User: I want to understand what makes a small protein bind a bacterial STAS domain-containing protein well. These are the two sequences.

Target, STAS domain-containing protein: MLRIQRSSNPGVVFSLSGRIEIEDVTELQRLLSLEAAGQGVALDLQDITLVDRDAVKFLARCEAESIELENCPAYVRQWIAAERNRRSQPMRRTAERGVPRTDQS
Starting binder, 82 residues: GYFELMYNEKEDKINVIVLYEDDYGYELVFPFVVDKKKLRIIEAGEPKGGRRAEEFSEEERKRIYEEAKEVVREFIEELKNQ

Folding the sequences together gives this model.
């Protein structure tokens, strides 16, 4: 679950805690769009515990649009850099797992 | 499921991200560091985030982690043959 706290002092900082997943990206994009043009904006990632690939792509776009990423976890920073390089290799397909998923996800 | 390897080269290291995605779209992400001169894994991180990563059992994580390491070793062998 993502928790978002906005503060202004003097620029706007969105403090993010928990997980950033595709549903959260949509909400973050909407919140960012409400800020005035030219407003300094940053995302504070100190308390983020999990990101998915869509979140990483979103964070990369934020940097490209001059939104700062504060306290970004090292593996997230590495993942952002890797996504930009685009040297991906689908190395192999594994056999399906022996225990199927039965929960209601 | 399938593996995808992504990487970013630095002066003396290669930072590697291995993404595993199962048939449900659930993800595990494995960070590795490869020594650029010796061409071997020098850091192998615990699986990190990814979509619904908590849905993988401990046994699944261990098995997939071993496979992710093999993906990196294959990548290293390709580098040696350049």
């Amino acid at each position: 679950m993502l928790r978002i706290q906005r503060s202004s002092n003097p620029g706007v900082v969105f403090s993010l805690s928990g997980r950033i997943e595709i549903e959260d990206v949509t909400e973050l994009q909407r919140l960012l769009s409400l800020e005035a043009a030219g407003q300094g904006v940053a995302l504070d990632l100190q308390d983020i515990t999990l990101v998915d690939r869509d979140a990483v792509k979103f964070l990369a776009r934020c940097e490209a649009e001059s939104i700062e990423l504060e306290n970004c976890p090292a593996y997230v920073r590495q993942w952002i850099a890797a996504e930009r390089n685009r040297r991906s290799q689908p190395m192999r397909r594994t056999a399906e797992r022996g225990v199927p998923r039965t929960d209601q996800s | 499921g399938y593996f995808e390897l992504m990487y970013n080269e630095k002066e003396d290291k290669i930072n590697v991200i291995v993404l595993y995605e199962d048939d449900y779209g659930y993800e595990l992400v494995f960070p590795f560091v490869v020594d650029k001169k010796k061409l071997r894994i020098i850091e192998a991180g615990e699986p990190k985030g990814g979509r619904r990563a908590e849905e993988f059992s401990e046994e699944e994580r261990k098995r997939i982690y071993e496979e992710a390491k093999e993906v990196v070793r294959e990548f290293i062998e390709e580098l040696k043959n350049q």

Where on the target does this binder sit?

Advisor: Its first strand runs beside the target stretch from Asn85 to Met91, with backbone hydrogen bonds from the binder's Leu5 to the target's Gln89 and from Phe3 to Met91. The binder's Ile17 and Val29 lie against the target's Trp79, and its Gly50 makes a backbone hydrogen bond with Val51. The patch is rich in arginine, and the binder answers with acids: Glu4 pairs with the target's Arg53, Glu54 with Arg19, and Asp22 and Glu60 with Arg101. All of this is computed: the structures are models, and each effect on binding comes from a computational score of the interface, not from an experiment.

User: Start with the mutation D23E. Asp23 is in a loop of the binder and has no lasting contact with the target. After D23E, how well is the binder predicted to bind?

Advisor: Probably about as well as before, so the baseline stays as it is. The new Glu23 only brushes the target's Glu96 and Arg97. Both residues are acids, so the charge is unchanged, which probably explains why so little happens.

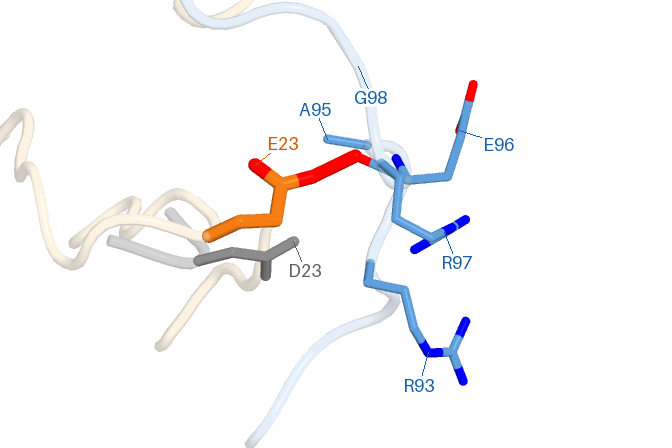
Close-up of D23E, with the old side chain in gray, the new one in orange and the target's Arg93, Ala95, Glu96, Arg97 and Gly98 in blue. Dashes in these pictures mark polar contacts in a single prediction; the text goes by what most predictions agree on, which may be fewer bonds.

User: Next, E60A. Glu60 is on the binder's first helix, where it forms a salt bridge with the target's Arg101. Is the E60A design predicted to be an improvement on the baseline?

Advisor: No, the two are roughly equal, and Glu60 stays in the baseline. Ala60 makes no lasting contact with the target, so the salt bridge is gone at no predicted cost. That suggests the pairing with Arg101 contributes little here, even though the charges are opposite.

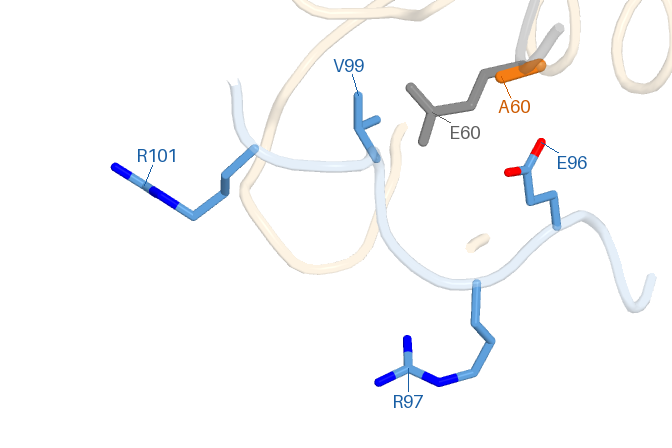
Close-up of E60A, with the target's Glu96, Arg97, Val99 and Arg101.

User: Tyr24 is in a binder loop and rests against that same target residue, Arg101. Predict the consequence of Y24F for target engagement.

Advisor: Probably no change in engagement, and the baseline is kept. Phe24 is still aromatic but lacks the hydroxyl, and its contact with Arg101 disappears. Since the prediction doesn't suffer, this contact too seems to matter little.

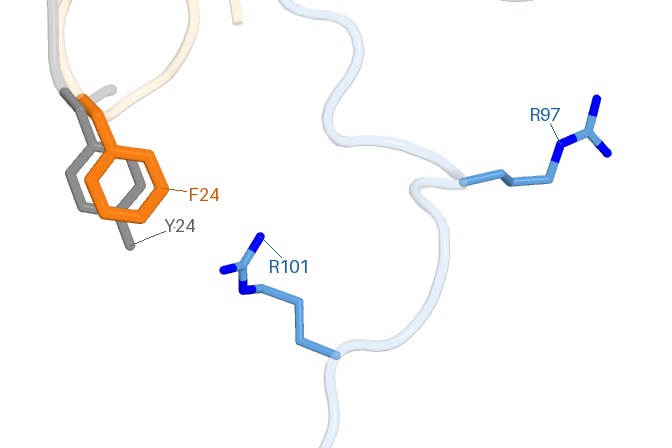
Close-up of Y24F, with the target's Arg97 and Arg101.

User: Now E4A, on the binder's first strand. Glu4 forms a salt bridge with the target's Arg53, and it also hydrogen-bonds to Ser88 and lies against it. Would E4A leave the binder binding the target any differently from the baseline?

Advisor: Yes, far more weakly, by prediction, so Glu4 remains. The model no longer settles on one way for the binder to sit, so there are no new contacts to read. Alanine has neither the charge to pair with Arg53 nor a polar group for Ser88, which is the likely reason for the large loss.

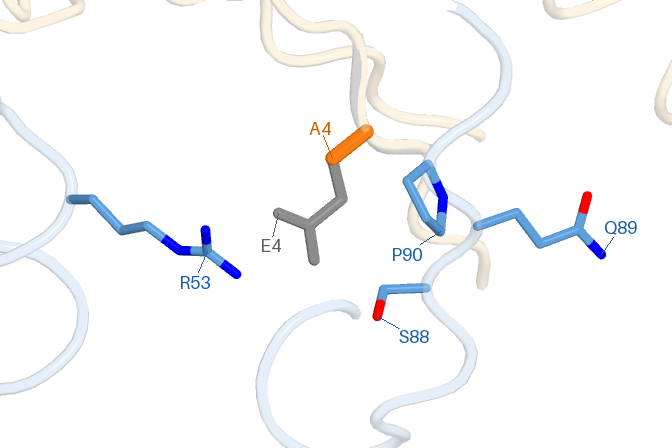
Close-up of E4A, the variant laid onto the earlier design's pose, with the target's Arg53, Ser88, Gln89 and Pro90.

User: Asn8 is further along the same strand, against the target's Ala81. After N8D, how well is the binder predicted to bind?

Advisor: Probably better than before. Asp8 keeps the contact with Ala81 and adds a hydrogen bond to the target's Asn85. The new negative charge may also suit a surface this rich in arginine. N8D is carried forward, and the baseline now has Asp8.

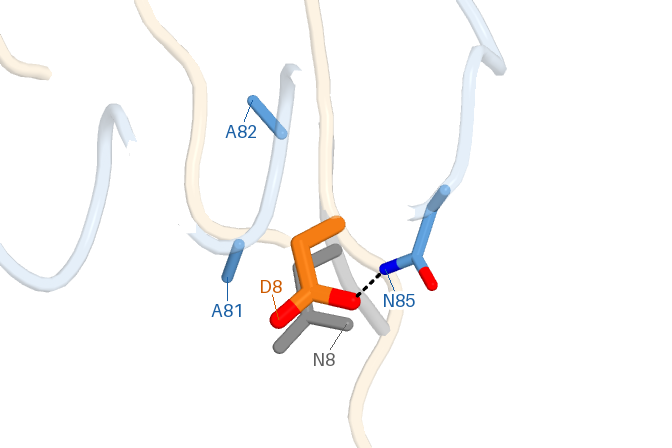
Close-up of N8D, with the target's Ala81, Ala82 and Asn85.

User: On that new baseline, take V29P. Val29 is on the binder's third strand and lies against the target's Trp79. Is the V29P design predicted to be an improvement on the baseline?

Advisor: Yes, a large one, and V29P joins N8D in the baseline. Pro29 still lies against Trp79, so that contact alone doesn't explain the gain. What does change is the pose, which shifts. The binder's Met6 now reaches the target's Ala82 and Arg86, and Tyr7 reaches Asn85, while Asp8 loses its hydrogen bond to Asn85 and Ile17 leaves Gln78. The gain may come from this new fit, but the contacts don't settle it.

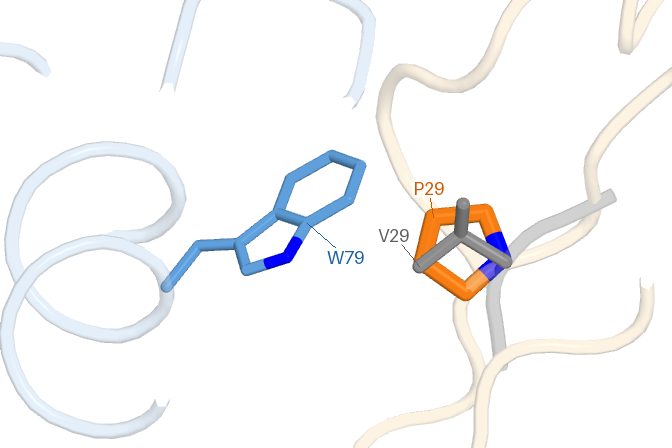
Close-up of V29P, with the target's Trp79.

User: Glu27 is on that same third strand, and its side chain hydrogen-bonds to the backbone of the target's Arg53. Predict the consequence of E27V for target engagement.

Advisor: Probably much weaker engagement, so Glu27 is kept. The model finds no dependable placement for this design, and no contacts can be read from it. Valine's side chain is nonpolar and can't make the hydrogen bond that glutamate made, which probably accounts for much of the loss.

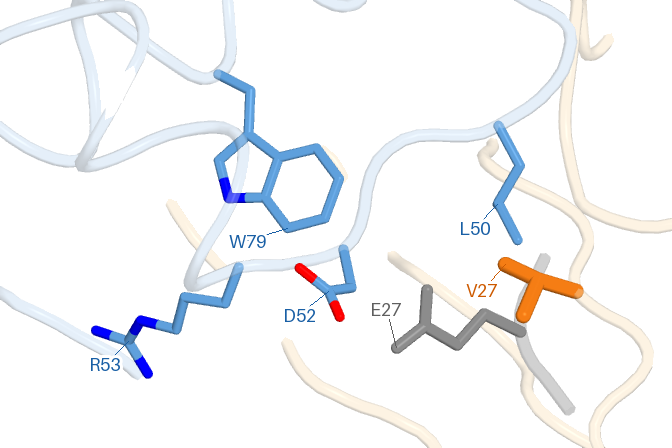
Close-up of E27V, with the target's Leu50, Asp52, Arg53 and Trp79.

User: Back on the first strand, Phe3 lies against the target's Met91. Would F3E leave the binder binding the target any differently from the baseline?

Advisor: No, essentially no differently, by prediction, and Phe3 stays. Glu3 gives up the contact with Met91 and gains a salt bridge with the target's Arg93. One plausible reading is that a greasy contact has been traded for a charged one of similar worth.

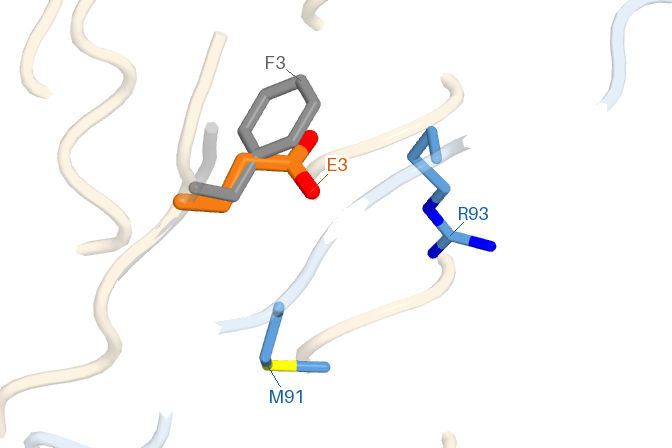
Close-up of F3E, with the target's Met91 and Arg93.

User: Lys48 is in a binder loop, against the target's Tyr75. After K48L, how well is the binder predicted to bind?

Advisor: Probably less well than before, so the lysine is retained. Leu48 still touches Tyr75, so the contacts don't explain the drop. The mutation does remove a positive charge, but nothing in the model shows what that charge was doing.

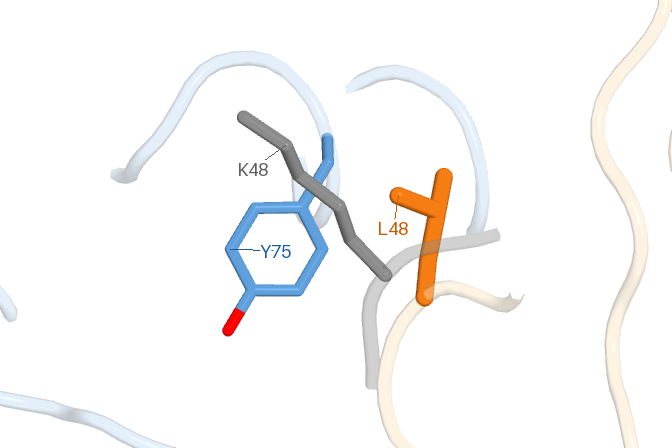
Close-up of K48L, with the target's Tyr75.

User: Tyr7 is on the first strand, against the target's Asn85 and Arg87. Is the Y7I design predicted to be an improvement on the baseline?

Advisor: No, it is a step backward, and Tyr7 stays. Ile7 grazes the target's Ala82, Asn85 and Ser88 but loses Arg87. Isoleucine is smaller and has no aromatic ring to lay against the arginine, which is probably what costs it.

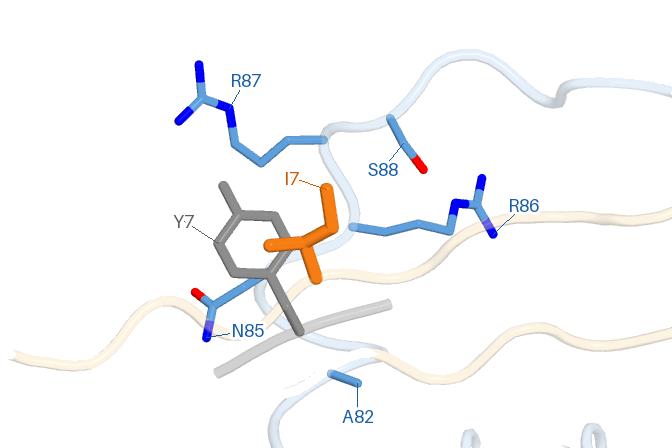
Close-up of Y7I, with the target's Ala82, Asn85, Arg86, Arg87 and Ser88.

User: Glu74 is on the binder's first helix and has no lasting contact with the target. Predict the consequence of E74Q for target engagement.

Advisor: Probably no change in engagement, and the baseline keeps Glu74. Gln74 does come to rest against the target's Met91, yet the prediction is no better for it. Glutamine is about the same size as glutamate but uncharged, so the charge at this position seems to matter little.

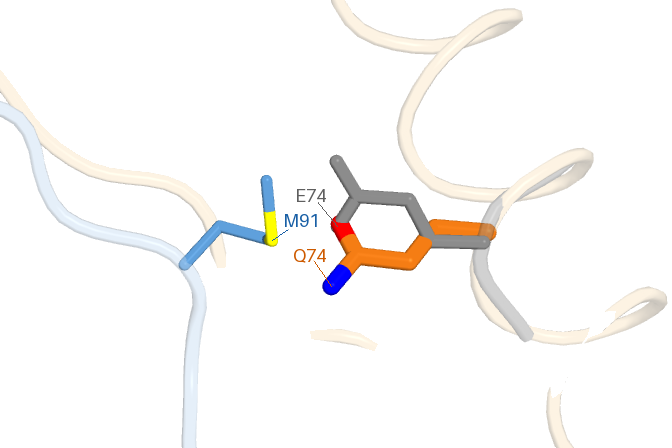
Close-up of E74Q, with the target's Met91.

User: Return to Glu27, whose side chain hydrogen-bonds to the backbone of the target's Arg53. This time the replacement is also an acid. Would E27D leave the binder binding the target any differently from the baseline?

Advisor: Yes, far more weakly, by prediction, so Glu27 stays again. Asp27 has only faint contact with the target's Asp52, Arg53 and Trp79, and the hydrogen bond is lost. The binder's Arg51 picks up a salt bridge with Asp52, but that doesn't make up for it. Aspartate has the same charge on a shorter side chain, so length appears to matter here as well as polarity.

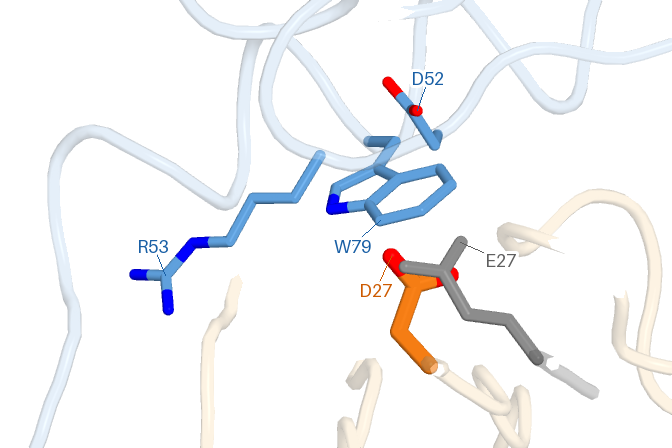
Close-up of E27D, with the target's Asp52, Arg53 and Trp79.

User: Tyr2 is near the start of the first strand, in slight contact with the target's Met91 and Arg93. After Y2E, how well is the binder predicted to bind?

Advisor: Probably better than before. Glu2 lies against the target's Arg92, and the likely benefit is a negative charge placed among arginines. Y2E is carried forward, so the baseline now has Glu2, Asp8 and Pro29.

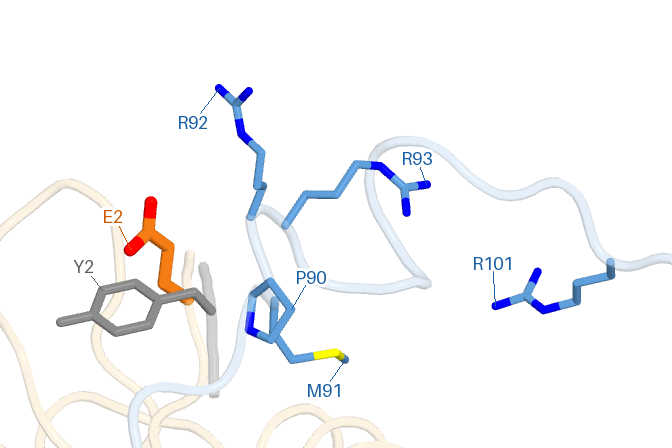
Close-up of Y2E, with the target's Pro90, Met91, Arg92, Arg93 and Arg101.

User: In this baseline Leu5, on the first strand, shares a backbone hydrogen bond with the target's Arg87. Is the L5Q design predicted to be an improvement on the baseline?

Advisor: No, it is a step backward, and the leucine is kept. Gln5 has only a light contact with the target's Gln89, and the backbone bond to Arg87 is gone. Losing that bond fits the weaker prediction, though the contacts don't show why a new side chain should disturb it.

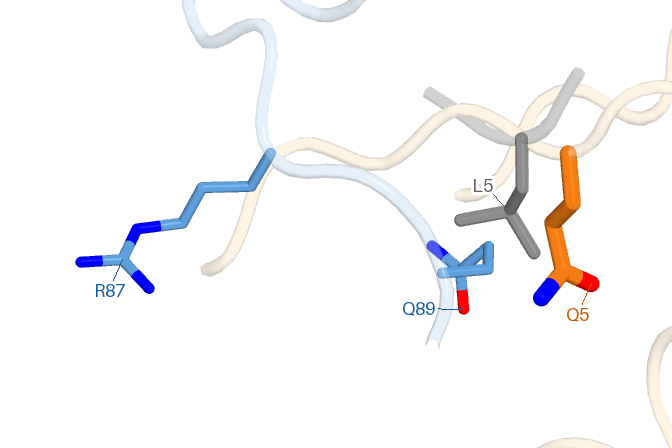
Close-up of L5Q, with the target's Arg87 and Gln89.

User: Glu54 is in a binder loop and forms a salt bridge with the target's Arg19. Predict the consequence of E54Q for target engagement.

Advisor: Probably weaker engagement, so Glu54 stays. Gln54 keeps no lasting contact with the target. It is close to glutamate in size but has no charge, so the lost salt bridge is the likely cause.

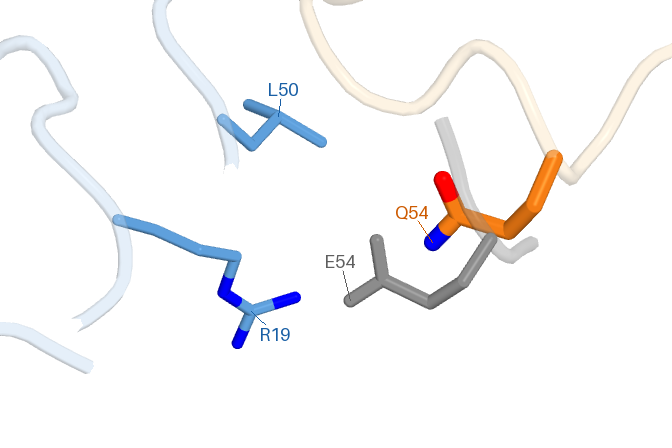
Close-up of E54Q, with the target's Arg19 and Leu50.

User: Gly50 is in the same loop region, and its backbone hydrogen-bonds with the backbone of the target's Val51. Would G50L leave the binder binding the target any differently from the baseline?

Advisor: Yes, far more weakly, by prediction, and the glycine is kept. The model can't place this design reliably, so its contacts can't be described. Leucine puts a bulky side chain where glycine had none, and there may be no room for it so close to the target.

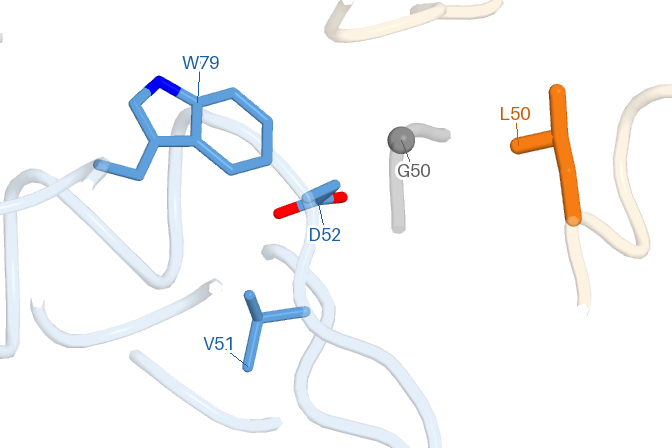
Close-up of G50L, the variant laid onto the earlier design's pose, with the target's Val51, Asp52 and Trp79.

User: Phe3 again, which in this baseline just grazes the target's Met91. After F3M, how well is the binder predicted to bind?

Advisor: Probably about as well as before, so Phe3 remains. Met3 sits more firmly against Met91, but the prediction doesn't move. Both side chains are large and nonpolar, which may be why they are interchangeable here.

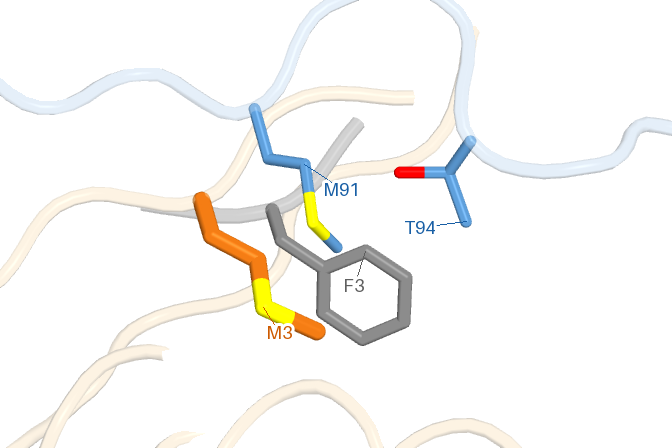
Close-up of F3M, with the target's Met91 and Thr94.

User: Y7I was tried before Glu2 was in place. In the present baseline Tyr7 lies against the target's Arg87. Is the Y7I design now predicted to be an improvement on the baseline?

Advisor: No, it is a step backward here too, and Tyr7 stays. Ile7 makes only weak contact with the target's Ala81, Ala82, Asn85 and Arg86, and Arg87 is lost once more. The same inference holds: the aromatic ring seems to suit this arginine better than a smaller aliphatic side chain does.

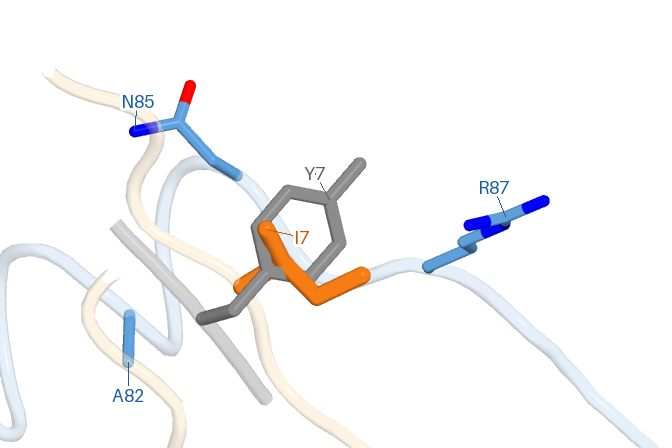
Close-up of Y7I, with the target's Ala82, Asn85 and Arg87.

User: Which design is the overall best, then, and how does it compare with the start?

Advisor: It is the starting binder with three mutations, N8D, V29P and Y2E, and it is predicted to bind far better than the start. Each was added singly, and V29P brought the large step.

Final binder: GEFELMYDEKEDKINVIVLYEDDYGYELPFPFVVDKKKLRIIEAGEPKGGRRAEEFSEEERKRIYEEAKEVVREFIEELKNQ

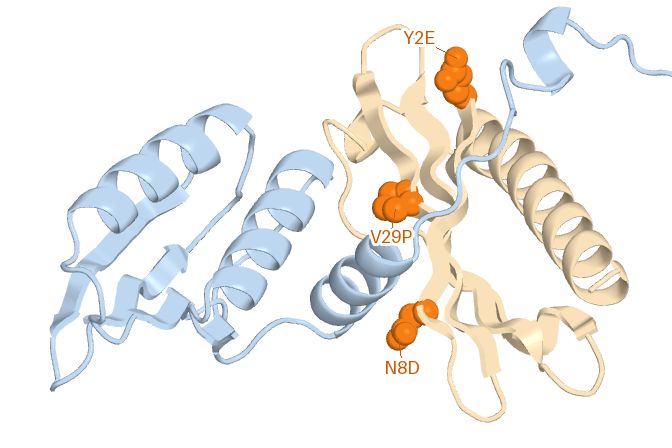
The whole final complex, with the target in pale blue, the binder in pale orange and the side chains that differ from the start as orange spheres.

User: What does this target want from a binder?

Advisor: Above all, the predictions favor acids matched to particular spots. Position 4 needs a negative charge for the target's Arg53, and alanine there is very costly. Position 27 needs glutamate itself, since neither valine nor the shorter aspartate holds the hydrogen bond to Arg53's backbone. Position 54 needs its charge for Arg19. Acids at positions 2 and 8 also help, in keeping with the arginines around them.

Not every charge counts, though. The salt bridge from position 60 to Arg101 can go at no predicted cost, and so can the charge at position 74.

The other needs are about shape and surface. Position 7 favors an aromatic ring against Arg87, and position 5 favors leucine over glutamine. Position 50 favors glycine, where leucine is very costly. Position 29 favors proline beside Trp79, probably through the shifted pose. Position 48 favors lysine over leucine, for reasons the contacts don't reveal.

Position 3 is forgiving: phenylalanine, methionine and glutamate are all predicted to do about equally well. Positions 23 and 24 also tolerated the one conservative change tried at each.

So the predictions favor keeping Glu4, Glu27 and Gly50 untouched, and looking for gains where an acid can meet an unpaired arginine. What to avoid is removing a charge that has a partner at Arg53 or Arg19, shortening Glu27, or adding bulk at Gly50. Whether any of these designs really binds is still unknown.